Designing a minibinder for CheW

The target is the purine-binding chemotaxis protein CheW from Thalassobaculum.

Target sequence: MNALTPQASDTGNAMTLADVVQFVTVKVGKQSFGIPVLDVEDIIGPQPVTRVPLSLPVIRGSLNLRGRIVTAVDLRTRLSMPKSESDHHMNVVVEYKGDLYSLVVDEVGDVLNIHDASIDPHPATMSAKLREVSNGIHKLDGELLVLLDVSEILTF

Starting binder: NRSDYNVESLATPEVLEKLSEEDRKKVEELVEKFRNGEMSNEEAYLKVLDVIIEGTKGDPGIARVYRVFKKHAEEAFAQ

A model of the two together, with the target as the first chain:
């Protein structure tokens, strides 16, 4: 009566596939980060931001994405990184607790498939700020990709 | 972080410019209650945000950001 048994053929690869998480790579300053693809609603080029005067500098203001209001987050400020020398910005749009945010980054790169086993713990030299908002690192071609936790980024 | 949400930081000249005279008076009264110890920072902060949200409803983009900011303040105060 095993005619319908999902076959069993196999096995270790199924576990490997189940343990892959996709990340879009971004750069902020000289540091590369991964943002989980499942958190990303959209990736768009530079957009006008309407400034909103607030006491917290991490919020830049609002932008309009095809009729939807998006809160722009200054990721450099959130991560305590130096001000940008360039006007070149990309917007990684995420949803968190029912609201849309743009994580403003310098560049957007490729999507990577990262296996859980290749996610390393934070190095002892990693700043407390990055450790606070990261789930670990991934080693890529001689540099470290810091894997961001969007919910922690947006807990400010 | 709860300490990042200080009511006096909200009532800046730039914010007050966007409000009617009536709403500016409401904000000033709430800040004064906080200064006099009649109201906690948390209560005053959220009440001032409510005045600002209502006072900016003519600009939905701006009002939306203040509503989002209120949610973050509420989360910080709930910790």
């Amino acid at each position: 009566m095993n005619a319908l048994t999902p076959q069993a053929s196999d096995t270790g690869n199924a576990m490997t596939l189940a343990d892959v998480v996709q990340f879009v790579t971004v750069k902020v300053g000289k540091q590369s980060f991964g943002i989980p693809v499942l958190d990303v609603e959209d990736i768009i080029g530079p957009q006008p931001v309407t400034r909103v005067p607030l006491s917290l500098p991490v919020i830049r203001g609002s932008l309009n994405l095809r009729g939807r209001i998006v809160t722009a987050v200054d990721l450099r400020t959130r991560l305590s990184m130096p001000k940008s020398e360039s006007d070149h910005h990309m917007n990684v749009v995420v949803e968190y607790k029912g609201d849309l945010y743009s994580l403003v980054v310098d560049e957007v790169g490729d999507v990577l498939n990262i296996h859980d086993a290749s996610i390393d713990p934070h190095p002892a030299t990693m700043s407390a700020k990055l450790r606070e908002v990261s789930n670990g690192i991934h080693k890529l071609d001689g540099e470290l990709l810091v894997l961001l936790d969007v919910s922690e980024i947006l807990t400010f | 972080n709860r300490s990042d949400y200080n009511v006096e930081s909200l009532a800046t000249p730039e914010v007050l410019e966007k409000l009617s005279e009536e709403d500016r008076k409401k904000v000033e009264e709430l800040v004064e209650k906080f200064r006099n110890g009649e109201m906690s920072n948390e209560e005053a902060y959220l009440k001032v945000l409510d005045v600002i949200i209502e006072g900016t409803k003519g600009d939905p983009g701006i009002a939306r950001v203040y509503r989002v900011f209120k949610k973050h303040a509420e989360e910080a105060f709930a910790q």

Every structure and binding outcome here is a computer prediction, and none comes from an experiment.

We begin with I62L/V65R/F69W, in the binder's fourth helix. I62 rests on the target's V52, V65 on its V52 and S62, and F69 on its L54 and L56. Predicted affinity falls sharply, and the variant cannot be placed reliably. A charge and a larger ring may fit this mostly nonpolar patch poorly. The starting design remains the template, meaning the best design so far.

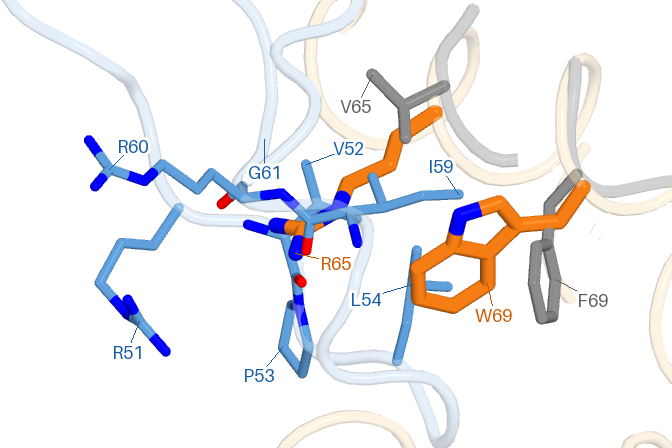
V65R and F69W are laid onto the earlier pose near target V52, L54 and I59, with old side chains in gray, new ones in orange and target residues in blue. Only one of the repeated predictions is pictured each time, with dashes for its possible hydrogen bonds; the description keeps to bonds found in a majority of the models.

Next comes K18G/V68F. K18, in the first helix, lies against the target's P53, and V68 against its D99 and Y101. The pair is predicted to be very harmful, and we keep the template. No dependable binding arrangement emerges. Glycine could loosen the helix, or phenylalanine could crowd the space that valine fills.

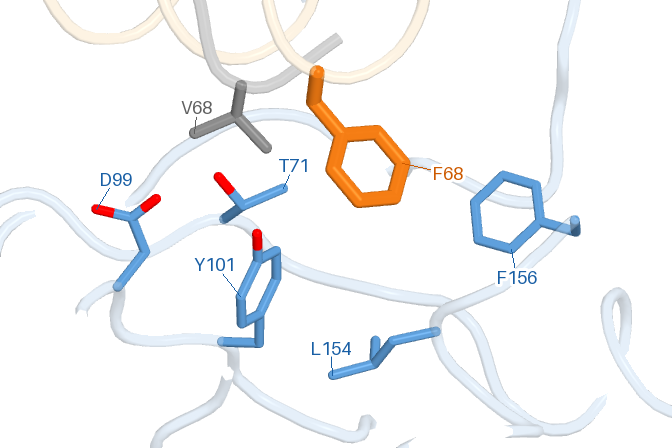
V68F is shown with target T71, D99 and Y101.

In V15L/R64H, we change a first-helix valine that meets target P53 and a fourth-helix arginine that meets target I69. Predicted affinity rises greatly, and this becomes the template. H64 still lies against I69, while L15 only grazes P53. A compact, largely neutral ring may suit that isoleucine better than arginine does, but the contacts explain little, and neither mutation can be credited alone.

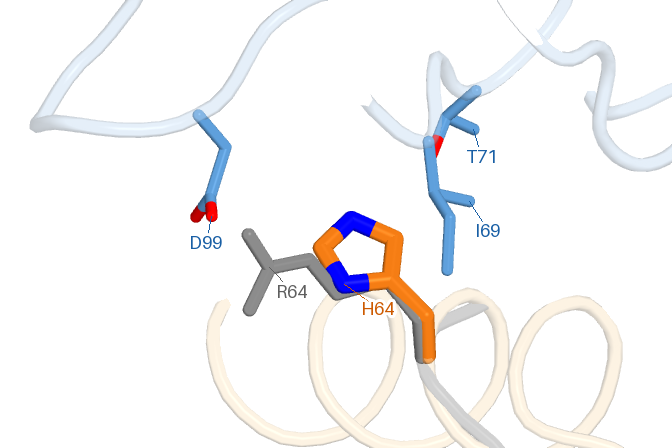
R64H is shown with target I69, T71 and D99.

Now consider Y66Q/E75R, both in the fourth helix. Y66 covers target V52 and L54 and hydrogen-bonds to the P53 backbone, while E75 forms a salt bridge with target K97. The variant is predicted to be neutral, so the template stays. Q66 keeps the nonpolar contacts without the hydrogen bond, and R75 lies against K97 despite their like charges. Binder E14 also loses touch with target R51 and P53. New contacts, from binder I62 to target T50 and binder V65 to target T71, may compensate.

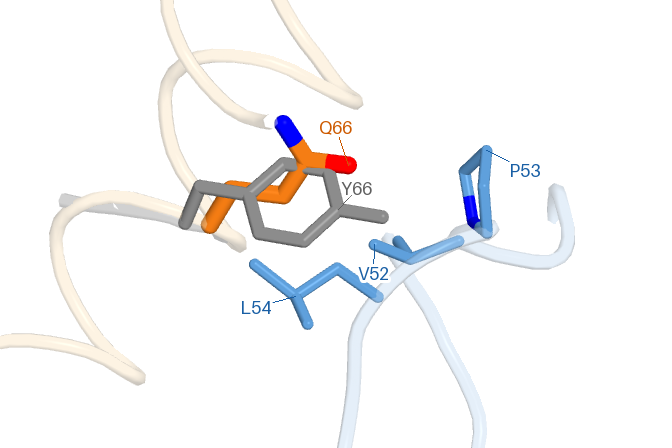
Y66Q is shown with target V52, P53 and L54.

S9K/V68A/E75A alters a loop serine that brushes target S55, the valine against target D99 and Y101, and the glutamate paired with target K97. Predicted affinity falls, and we set the variant aside. K9 still brushes S55, A68 scarcely reaches T71 and Y101, and A75 has no lasting partner. The alanines probably leave too little side chain to cover this surface.

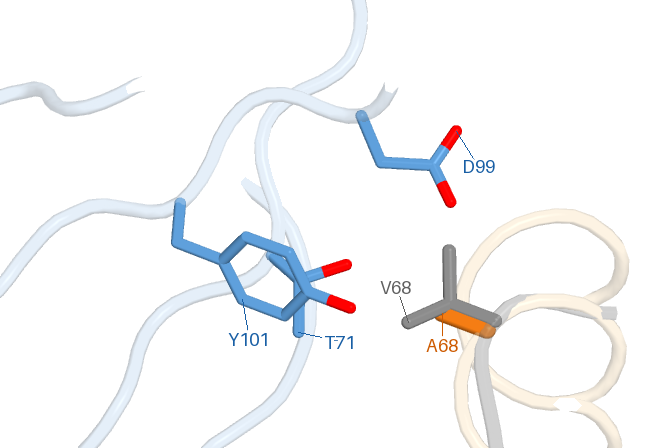
V68A is shown with target T71, D99 and Y101.

With L10D/E14D, we replace a loop leucine that skims target S55 and a first-helix glutamate that bridges to target R51 and lies against P53. This is predicted to be strongly deleterious and is dropped. Neither aspartate holds a contact. Position 14 keeps its charge but is shorter by a methylene, so reach may matter, though the new charge at 10 could also contribute.

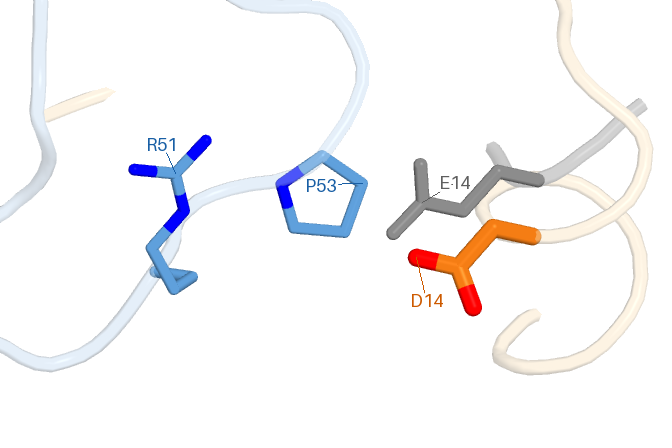
E14D is shown with target R51 and P53.

We return to the fourth helix for G61K/V65F/V68I. The binder's G61 lightly touches target S62 and I69, V65 sits on target V52, G61 and S62, and V68 on target D99 and Y101. Predicted affinity drops steeply, leaving the template in place. The model finds no convincing way to dock this variant. All three side chains grow, which suggests crowding.

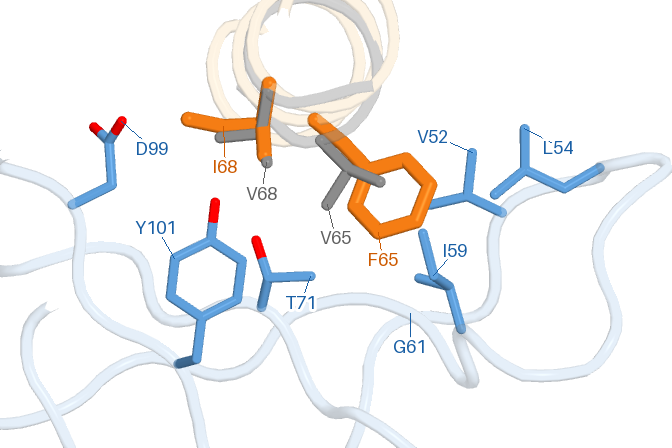
V65F and V68I are shown with target V52, L54, G61, D99 and Y101.

N1G/E75I changes the first residue, which grazes target F156, and the salt-bridge partner of target K97. The combination is predicted to be harmful, and we leave it behind. G1 has no steady contact, and I75 touches K97 without pairing with its charge. Losing the bridge may contribute, but since the variant with arginine was tolerated, a long polar side chain may be what counts.

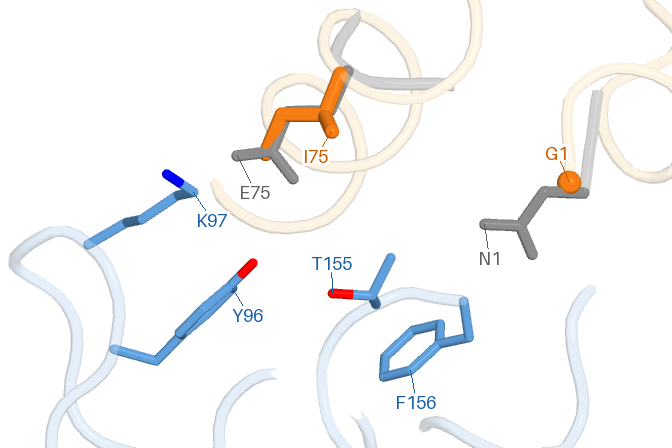
E75I and N1G are shown with target K97, T155 and F156.

In N6P/D59L/F69V, the first two mutations fall in loops with no steady target contact, while F69 lies across target L54, L56 and I59. The variant is predicted to be beneficial and becomes the template. P6 and L59 stay clear of the target, V69 keeps L54 and L56, and the backbone of binder G61 gains a hydrogen bond to target S62. The smaller side chain may let the helix settle, though the loop changes could matter as well.

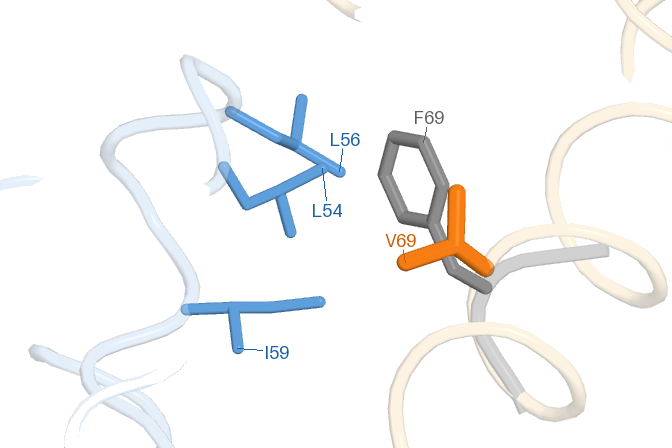
F69V is shown with target L54, L56 and I59.

K18Y/V65M takes the lysine against target P53 and the valine against target V52 and S62. Predicted affinity is much lower, so neither mutation is kept. Y18 still meets P53, and M65 adds target G61 to its neighbors, but the hydrogen bond from binder G61 to target S62 disappears. The longer methionine may push the helix out of position.

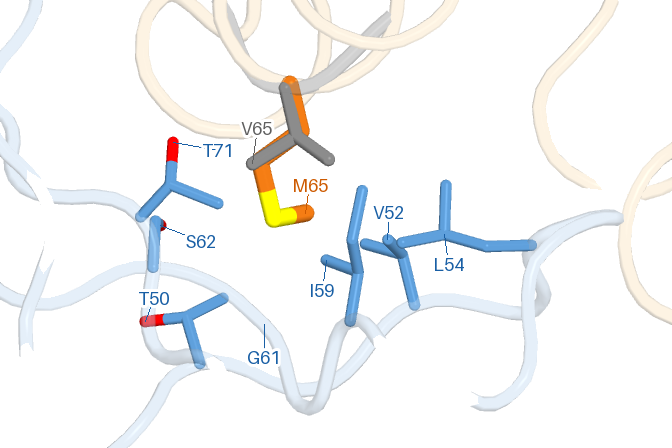
V65M is shown with target V52, G61 and S62.

Then we have D4Y/V48A. D4, in the opening loop, just reaches target L56, and V48, in the third helix, has no regular contact. This pair is predicted to be helpful, and we adopt it as the template. Neither new residue engages the target steadily. However, binder R2 now lies against target F156, and both R2 and binder H72 hydrogen-bond to its backbone, while binder Y5 leaves its side chain. The benefit may be indirect, through a rearranged loop.

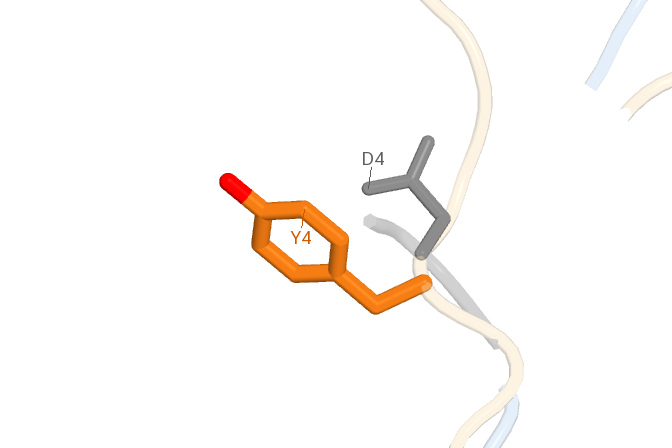
D4Y is shown, with no target residue close enough to draw.

N1S/S9T changes the same loop, where the N1 backbone now hydrogen-bonds to target E132 and S9 skims target S55. Predicted affinity hardly moves, and the template stands. S1 only brushes E132, T9 sits more firmly on S55, and binder Y66 loses target L54. These small exchanges may cancel out.

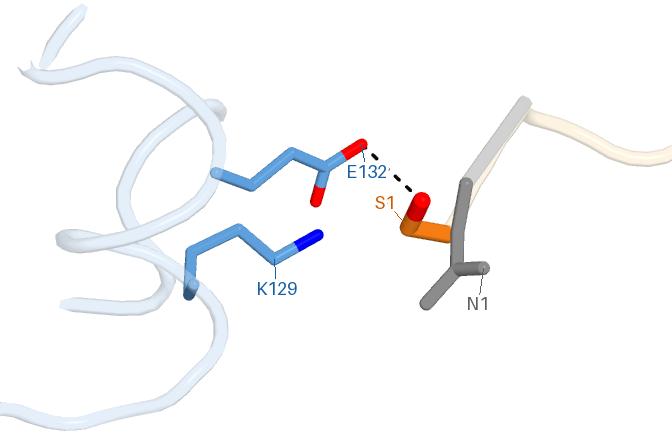
N1S is shown with target K129 and E132.

For E14M/Y66R, recall that E14 meets target R51 and P53, and Y66 meets target V52, L54 and the P53 backbone. The result is predicted to be severely harmful, and we discard it. M14 has no stable partner. R66 keeps L54 and the hydrogen bond but loses V52, and binder G61 loses its bond to target S62. The missing glutamate is a plausible cause, though arginine may share the blame.

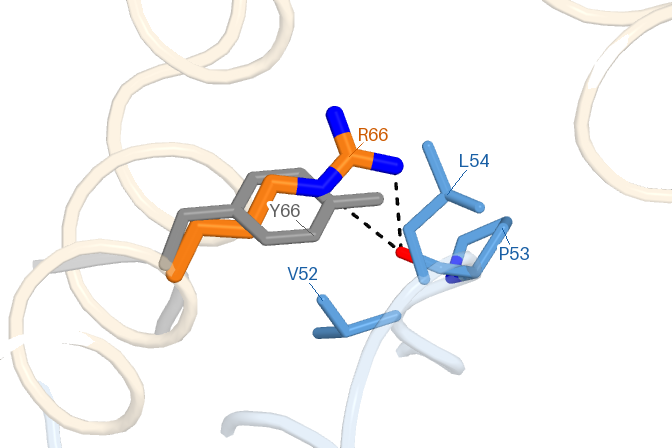
Y66R is shown with target V52, P53 and L54.

E14F/L15H replaces neighbors that both lie against target P53, with E14 also bridging to R51. Predicted affinity falls a long way, and the template is unchanged. F14 rests on target V52 and P53, while H15 touches L54 and hydrogen-bonds to the P53 backbone. Binder Y66 loses those same interactions, and binder K18 leaves P53. The new contacts seem to displace old ones without making up for the salt bridge.

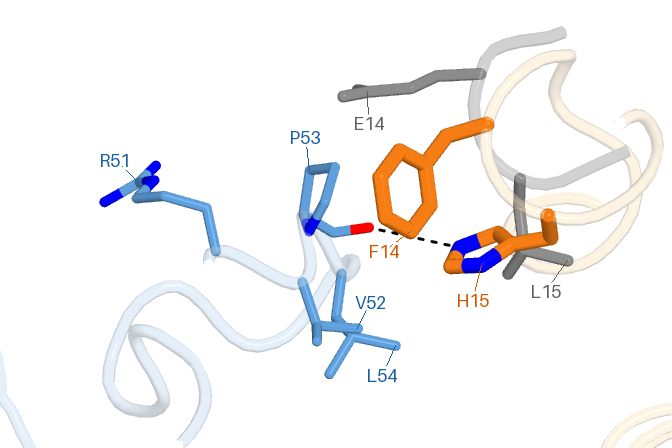
E14F and L15H are shown with target R51, V52, P53 and L54.

L15M/Y66V again changes the leucine on target P53, along with the tyrosine spanning target V52 to L54. It is predicted to be harmless but no improvement, so we retain the template. M15 reaches both P53 and L54, while V66 keeps only L54. Methionine may cover some of the lost ground, and again the tyrosine's hydrogen bond looks dispensable.

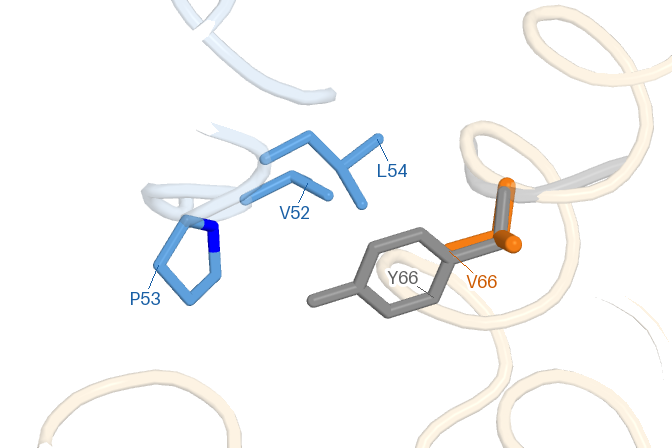
Y66V is shown with target V52, P53 and L54.

E14Q/Y66F removes the charge that pairs with target R51 and the hydroxyl that bonds to the target's P53 backbone. Predicted affinity declines sharply, and we pass over the variant. Q14 keeps P53, and F66 keeps V52 and L54, but binder V68 loses target D99 and binder V69 loses target L54. Since glutamine and valine were tolerated at 66, the lost charge at 14 is the likelier cause.

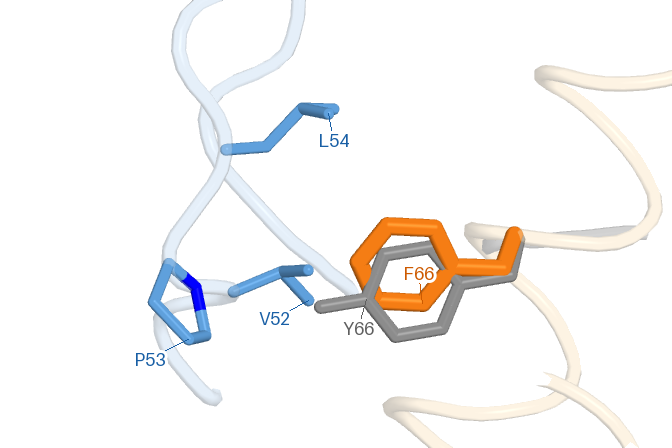
Y66F is shown with target V52, P53 and L54.

In G61A/V68T, we change the glycine whose backbone bonds to target S62 and the valine against target D99 and Y101. The pair is predicted to be deleterious and is not carried forward. A61 keeps its bond and adds target T50, while T68 keeps Y101 and trades D99 for a hydrogen bond to target T71. Elsewhere, binder E14 loses its salt bridge and binder Y66 loses target L54. A shift of the binder may cost more than the new contacts repay.

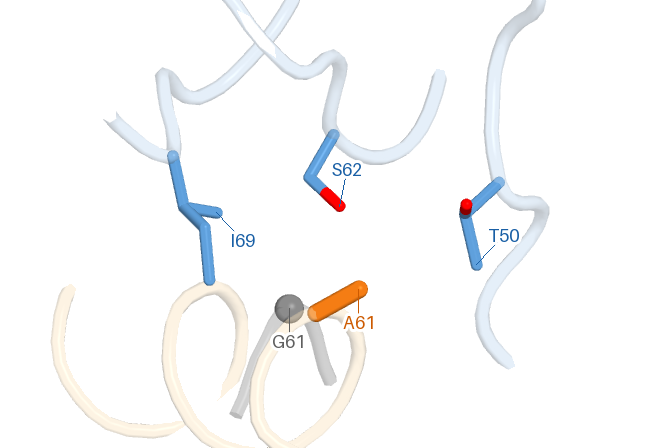
G61A is shown with target T50, S62 and I69.

The best design overall carries D4Y/N6P/V15L/V48A/D59L/R64H/F69V. It is predicted to bind far better than the start, with a confidently modelled interface.

Final binder: NRSYYPVESLATPELLEKLSEEDRKKVEELVEKFRNGEMSNEEAYLKALDVIIEGTKGLPGIAHVYRVVKKHAEEAFAQ

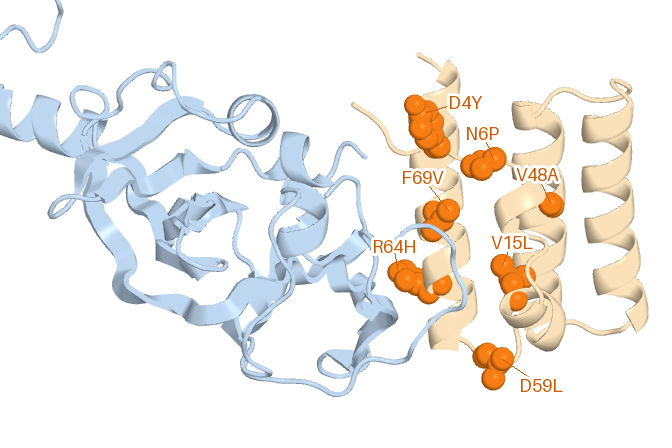
The final complex has the target in pale blue, the binder in pale orange and the changed side chains as orange spheres.

So what does CheW want? The predictions favor a fourth helix with compact, nonpolar contacts: I62 and V65 on target V52, V68 on target D99 and Y101, and V69 on target L54. They also favor glycine at binder position 61, close to target S62, and histidine at 64, against target I69. Further along, binder K71 and E75 pair with target D99 and K97. Binder H72 hydrogen-bonds to target Y101 and, like R2 and Y5, to the F156 backbone, although K71 and these three were never varied.

Around target P53, the predictions favor leucine or methionine at binder position 15, lysine at 18, and glutamate at 14, within reach of target R51. Every variant replacing E14 fares much worse, although one that keeps it loses the bridge with no net penalty. Position 66 is more forgiving. The predictions argue against larger side chains at 61 and 65, any tested replacement of V68, and alanine or isoleucine at 75. Because the mutations always come in groups, each of these preferences remains an inference.